Reading the interface between a minibinder and the UPF0340 protein C804_01274

The surface we are looking at belongs to C804_01274, a bacterial protein of the UPF0340 family. It is made of a helix near the start of the chain, a neighbouring stretch of short helices and loops, and a glycine-containing loop from much later in the sequence. A 65-residue minibinder covers it with two helices and the loop that follows them. Every structure and every conclusion about binding here is computed, and none is measured.

Target sequence: MGEFEKEMFEKEIKDAKRVVSEFLAQAKLKKGELVVIGCSTSEIASQQIGSYSNEALGEAVFVAMYEELRRAGLAVATQCCEHLNRALILPEADAARFGYDIVNVVPKPKAGGSFSTAAWKHMEAPVAVEHVQAHAGIDIGDTLIGMHLKPVAVPVRIEHPAIGGAHIVCARTRPKYIGGERAHYNDELE

Starting binder sequence: NEESELFQGLSKLIYSKDKKARKEAAKLFAKAFLATRKQGYKPLTEEQLKKYREKYREIKRKYGQ

Structure prediction before any mutation:
């Protein structure tokens, strides 16, 4: 990523880092847990500036978020666009650790999206998988990450839920309840 | 649309072989994008778009396509 792009998207990079920081403060994540990120770059730059697909914008936002999440000891999977059935990109080591089956596809800007294309470029030994059970997630531009969250998804409300013009949804997960009328529950797992 | 064509066209020039074209295209891209950012990521107005598209055509004429 070049000097021009870093300067051009400095605000969106700052937005992305702030979103991750606020998300981490509430997500109740443990080291090694998986965060899914879905990102529509066109939503960040506004749909009103047309179909300008800026690989550099997607890369800038990806790198900013990935560095912060990896520093926190978390695994990251990125959701591709619907052209790849919203498949996930993550490091092979993490796919193996979680027991996910690898599928054969390489994301490109027009089939996968700019964000997952950046993930493929920057991750160590990246692979694609069809589905994950993520422990938490960040949705940038309404990409429908819920299909990849481990039940049960719980909303995380952050103070500044925006990266550029994109709407931000954050979620953590909690264990399902099991039992009937007489069941007792551990409140620490809520 | 005309705004999308503007940004895509400028992006192509930013990665062109001509150093002067790259520099001028980058400046214009920055101005146009900053304008959308200042407007809350809303589209360029008709007046803004006319101005920026005219400058884009000047760059293309000066340095070719």
């Amino acid at each position: 990523m070049g000097e021009f792009e870093k300067e051009m998207f400095e605000k969106e990079i700052k937005d992305a880092k702030r979103v991750v920081s606020e998300f981490l403060a509430q997500a109740k994540l443990k080291k090694g847990e998986l965060v899914v990120i879905g990102c529509s770059t066109s939503e960040i730059a506004s749909q009103q500036i047309g179909s300008y697909s800026n690989e550099a914008l997607g890369e800038a936002v990806f790198v900013a978020m990935y560095e912060e999440l990896r520093r926190a000891g978390l695994a990251v999977a990125t959701q591709c666009c619907e052209h790849l059935n919203r498949a996930l990109i993550l490091p092979e080591a993490d796919a193996a650790r979680f027991g996910y089956d690898i599928v054969n596809v390489v994301p490109k800007p027009k089939a996968g999206g700019s964000f997952s294309t950046a993930a493929w470029k920057h991750m160590e030994a990246p692979v694609a998988v069809e589905h994950v059970q993520a422990h938490a997630g960040i949705d940038i531009g309404d990409t429908l990450i819920g299909m990849h969250l481990k039940p049960v998804a719980v909303p995380v409300r952050i103070e500044h839920p925006a990266i550029g013009g994109a709407h931000i949804v954050c979620a953590r997960t909690r264990p399902k309840y099991i039992g009937g009328e007489r069941a007792h529950y551990n409140d620490e797992l809520e | 649309n005309e705004e999308s064509e503007l940004f895509q066209g400028l992006s192509k020039l930013i990665y062109s072989k001509d150093k002067k074209a790259r520099k001028e295209a980058a400046k214009l891209f920055a101005k146009a994008f900053l304008a959308t950012r200042k407007q809350g990521y809303k589209p360029l107005t008709e007046e803004q778009l006319k101005k920026y598209r005219e400058k884009y055509r000047e760059i293309k004429r000066k340095y070719g396509q």

Each variant makes one swap in the binder and is compared with the baseline, meaning the best design so far. At the outset, that is the starting binder.

1. We begin with I14Q, in the binder's first helix, where Ile14 rests against the target's Phe4. Predicted affinity falls, and the baseline stays as it is. Gln14 still reaches Phe4, but the hydrogen bond from the neighbouring binder residue Tyr15 to the target's Glu5 disappears. A flexible side chain with a polar tip is probably a poorer partner for an aromatic ring than the compact hydrocarbon of isoleucine.

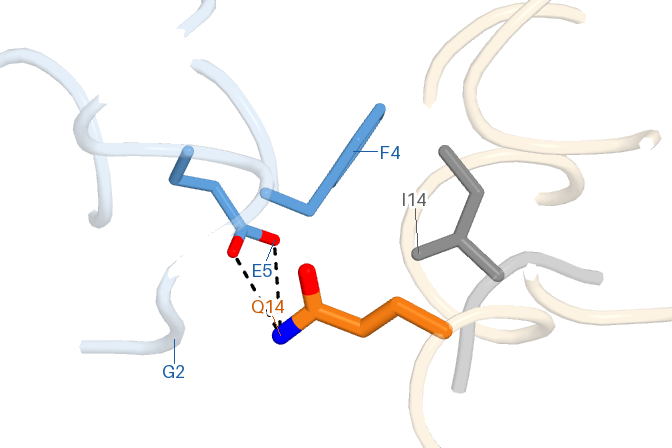
The I14Q swap beside target Gly2, Phe4 and Glu5, with the old side chain in gray, the new one in orange and the target's residues in blue. Each close-up shows one of several predicted models, with close polar atoms joined by dashes; some don't hold up in repeat predictions, and the text doesn't count them.

2. Over on the second helix, A30K replaces an alanine that only grazes the target's Met8. This swap is expected to enhance affinity, and it becomes part of the baseline. Lys30 now packs against Met8. We tend to think of lysine as a charge, but that charge sits at the end of four methylene groups, and these likely cover a hydrophobic surface that alanine is too short to reach properly.

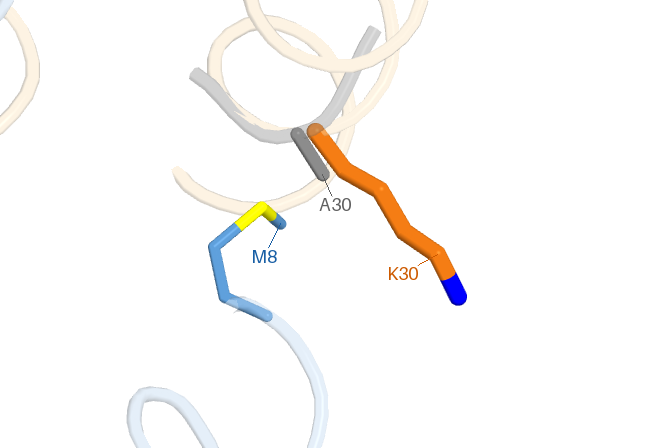
The A30K swap next to target Met8.

3. Back in the first helix, F7L changes the phenylalanine that lies against the target's Ile49. Here predicted affinity falls, so Phe7 stays. Leucine keeps the contact with Ile49, while the binder's Asn1 loses a hydrogen bond to the target's Gln48. Both side chains are hydrophobic, which suggests that size and shape matter: the broad ring may fill this space better and help position the start of the helix.

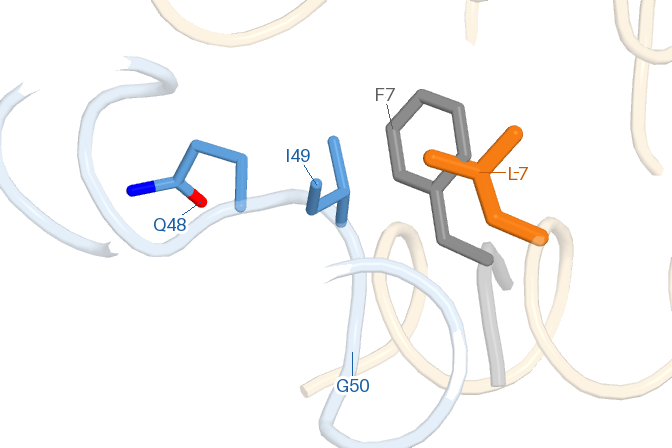
The F7L swap with target Gln48, Ile49 and Gly50.

4. A26L enlarges a second-helix alanine that touches the target's Phe4. Predicted affinity is about the same, and we keep the alanine. Leu26 also packs on Phe4, but the contacts around it shuffle. Binder Phe7 picks up target Gln47, and binder Ser11 forms a hydrogen bond to the backbone of target Ser53. Meanwhile, binder Asn1 and Glu3 let go of target Gln48, and binder Phe29 leaves Phe4. The extra bulk seems to be accommodated, with gains and losses roughly cancelling.

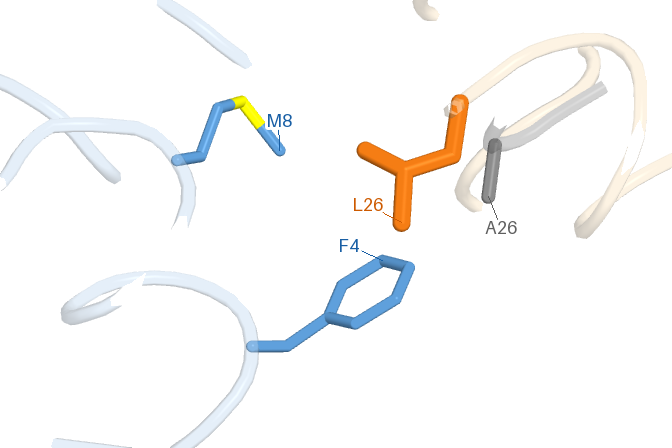
The A26L swap with target Phe4 and Met8.

5. One helical turn along, F29M replaces a ring that contacts both Phe4 and Met8 of the target. Predicted affinity rises, and Met29 joins Lys30 in the baseline. The methionine keeps both partners, and the binder's Phe33 gains packing against the target's Glu12. Two hydrogen bonds go, from binder Ser11 to target Ser53 and from binder Tyr41 to target Lys11. Perhaps a flexible hydrophobic chain settles into this patch more easily than a rigid ring, though the contacts alone do not establish why.

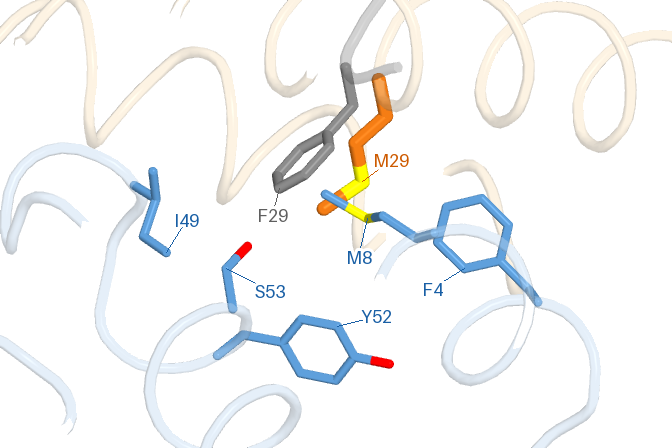
The F29M swap among target Phe4, Met8, Ile49, Tyr52 and Ser53.

6. Now consider R37H, further along the second helix. Arg37 does three things on the target: it donates a hydrogen bond to the backbone of Met8, lies against Lys11 and forms a salt bridge with Glu12. With histidine there, predicted affinity falls steeply, and the swap is dropped. The model no longer places the binder with any confidence, so we have no new contacts to read. Histidine is shorter and mostly uncharged at neutral pH, and presumably cannot supply arginine's combination of reach, charge and hydrogen bonding.

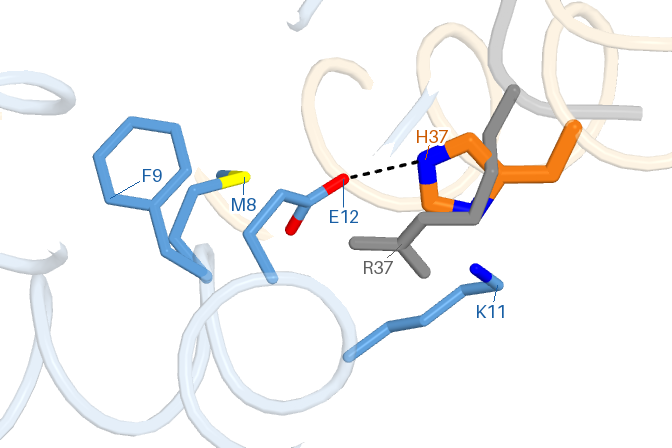
The R37H swap with target Met8, Phe9, Lys11 and Glu12.

7. Q8D alters a first-helix glutamine that makes a hydrogen bond to the target's Ser51. The change is expected to enhance affinity, and Asp8 is carried forward alongside Met29 and Lys30. The aspartate sits against target Gly50 and forms hydrogen bonds to the backbone of both Ser51 and Tyr52. Backbone NH groups at the start of a short helix are natural partners for a carboxylate, so the likely explanation is that this short, acidic side chain caps them.

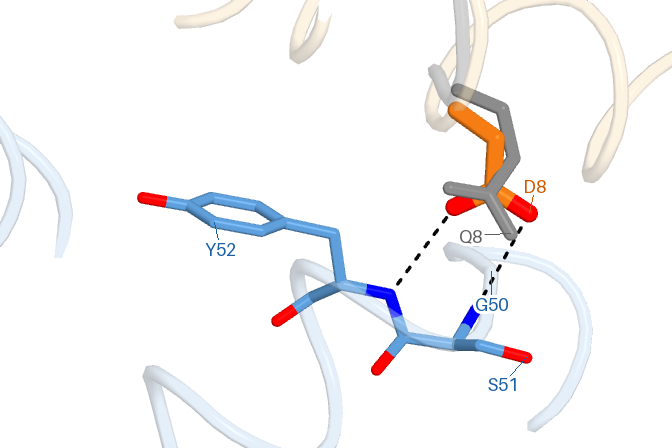
The Q8D swap facing target Gly50, Ser51 and Tyr52.

8. In S4A, we lose the hydroxyl of a first-helix serine whose backbone is hydrogen bonded to the backbone of the target's Gln48. Predicted affinity holds about level, and the baseline keeps Ser4. Ala4 makes the same bond. That makes sense for a contact between main-chain atoms, which both residues share, and it suggests that the hydroxyl adds little.

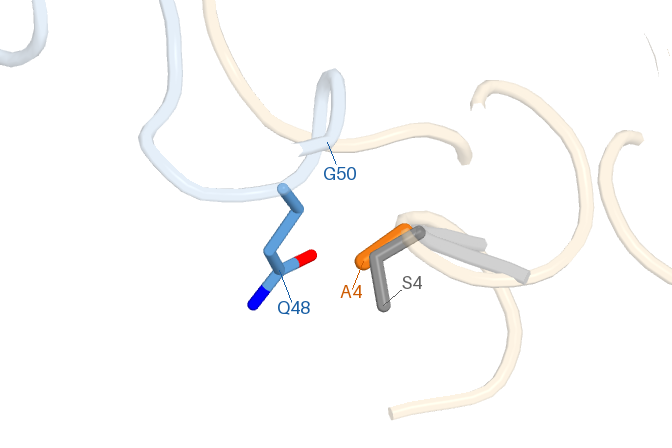
The S4A swap near target Gln48 and Gly50.

9. Next door, E3K reverses the charge of a glutamate that packs against the target's Gln48. This is expected to reduce affinity substantially, so Glu3 remains. Lys3 hardly reaches Gln48, binder Ser4 loses its backbone bond to that residue, and binder Asp8 loses both its contact with target Gly50 and its bond to the Ser51 backbone. New contacts from binder Ser11 and Ile14 to target Tyr52, and from binder Tyr41 to target Ser46, evidently do not compensate. An acidic residue generally stabilizes the first turn of a helix, and removing it may disturb how this end sits on the target.

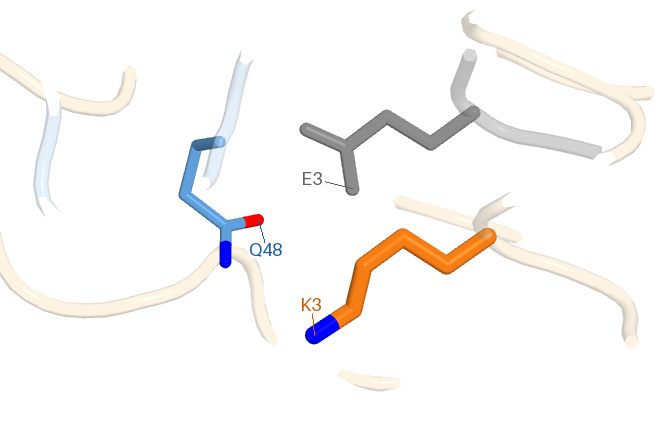
The E3K swap beside target Gln48.

10. F33N takes us to the second helix, where Phe33 touches the target's Met8, Phe9, Glu12 and Ile49. Predicted affinity falls sharply, and the baseline is unchanged. No reliable bound arrangement emerges for this variant. The phenylalanine bridges the target's first helix and the stretch around Ile49, and a small polar amide probably leaves that largely hydrophobic space unfilled.

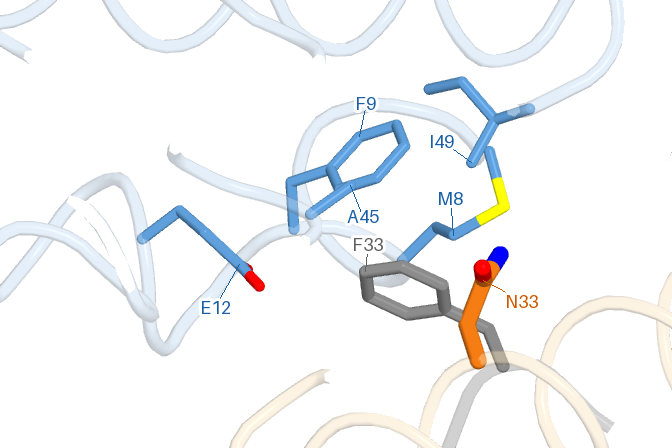
The F33N swap with target Met8, Phe9, Glu12, Ala45 and Ile49.

11. We return to position 30 with K30M. In the current baseline, Lys30 packs on the target's Phe4 and Met8 and also forms a salt bridge with its Glu7. Predicted affinity is essentially unchanged, and lysine stays. Met30 touches all three target residues without the salt bridge, while binder Met29 loses a contact with target Tyr52. Put alanine, lysine and methionine side by side, and the inference is that this position benefits from a long side chain that can pack, with the charge optional.

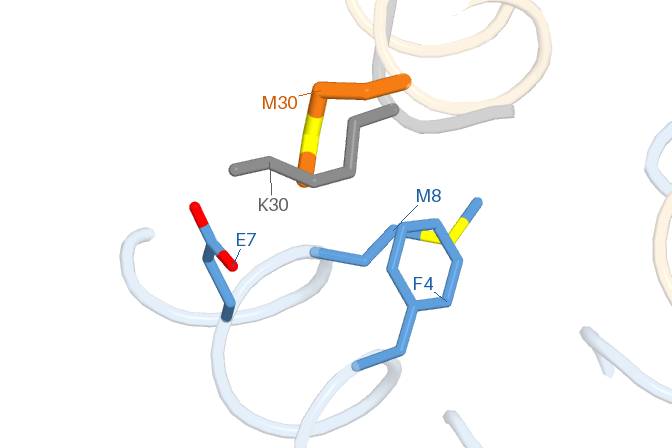
The K30M swap with target Phe4, Glu7 and Met8.

12. E3T puts a short, neutral, branched residue in place of the glutamate lying against the target's Gln48. The result is a large fall in predicted affinity, and we keep Glu3. Thr3 still packs on Gln48, but contacts fail further away: binder Asp8 loses its bond to the backbone of target Tyr52, Met29 loses its packing on Tyr52, and Lys30 comes off target Met8. So touching Gln48 is not enough. Lysine and threonine both remove the negative charge, which fits a role for glutamate in steadying the helix, although the contacts do not prove it.

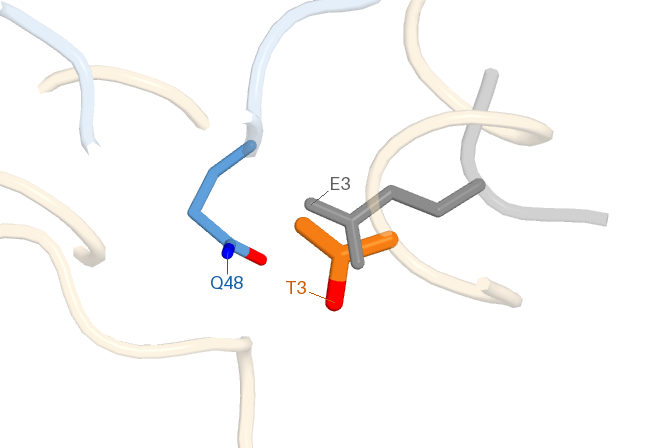
The E3T swap next to target Gln48.

13. P43F lies in the loop after the second helix, where Pro43 nestles against the target's Ser46 and Gln48. Introducing the aromatic ring is expected to reduce affinity greatly, and the swap is set aside. Phe43 keeps only the Gln48 contact, while binder Met29 loses target Tyr52 and binder Lys30 loses target Met8. Proline is compact and restricts the backbone, so a bulky replacement may reshape the loop and shift the second helix with it.

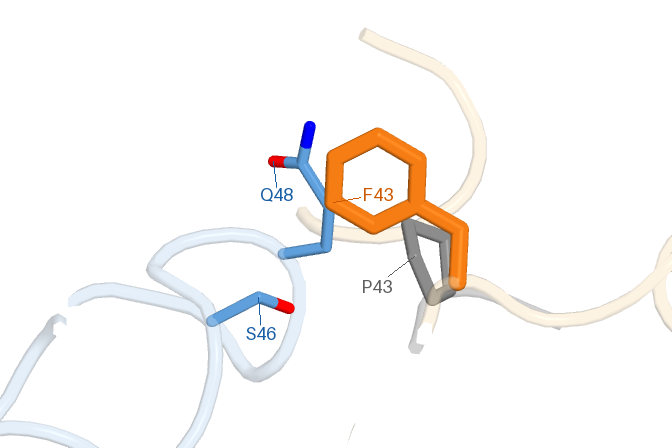
The P43F swap with target Ser46 and Gln48.

14. F33A trims to a methyl group the ring that contacts the target's Met8, Phe9, Glu12 and Ile49. Predicted affinity falls a long way, and Phe33 is retained. As with asparagine, the binder has no confidently modelled position. Alanine is nonpolar and comfortable in a helix, so polarity alone cannot explain both results. The likelier common cause is the loss of a large hydrophobic side chain.

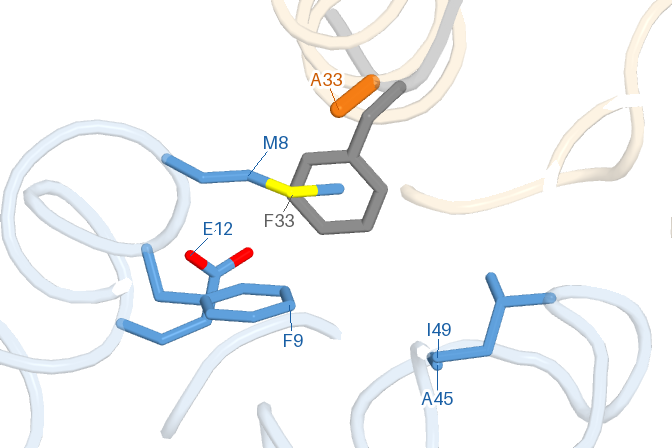
The F33A swap with target Met8, Phe9, Glu12, Ala45 and Ile49.

15. N1S changes the binder's first residue, which in this baseline just brushes the target's Gln48. We see no appreciable change in predicted affinity, and Asn1 stays. Ser1 does form a hydrogen bond to Gln48. At a chain end, which is probably mobile and exposed, such a bond competes with water and may be worth very little.

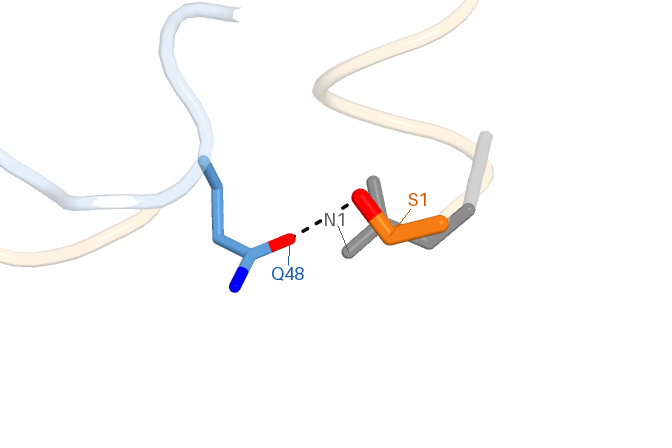
The N1S swap beside target Gln48.

The best design overall is therefore Q8D + F29M + A30K. Its predicted affinity is far higher than that of the starting binder, and its interface is modelled with confidence.

Final binder sequence: NEESELFDGLSKLIYSKDKKARKEAAKLMKKAFLATRKQGYKPLTEEQLKKYREKYREIKRKYGQ

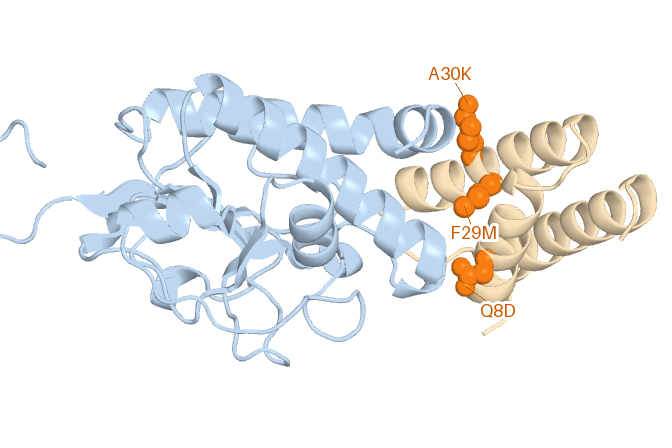
The whole final complex, with the target in pale blue, the binder in pale orange and the side chains changed by Q8D + F29M + A30K as orange spheres.

So what does this target want from a binder? The predictions favor a large hydrophobic anchor, the binder's Phe33, among target Met8, Phe9, Glu12 and Ile49, with binder Arg37 reaching target Glu12 and the Met8 backbone. Over target Phe4 and Met8, they favor long, flexible side chains: methionine at binder position 29, and lysine or methionine at 30. On the first helix, they prefer isoleucine at 14 against target Phe4, phenylalanine at 7 against target Ile49, and aspartate at 8 to meet the backbone of target Ser51 and Tyr52. Beside target Gln48, they favor keeping the binder's Glu3 and Pro43.

Binder positions 1, 4 and 26 tolerate the swaps tried, with no predicted gain. The changes to avoid, on these predictions, are above all shrinking Phe33, trading Arg37 for histidine, replacing Glu3 with lysine or threonine, and putting a bulky ring in place of Pro43, with smaller penalties for glutamine at 14 and leucine at 7.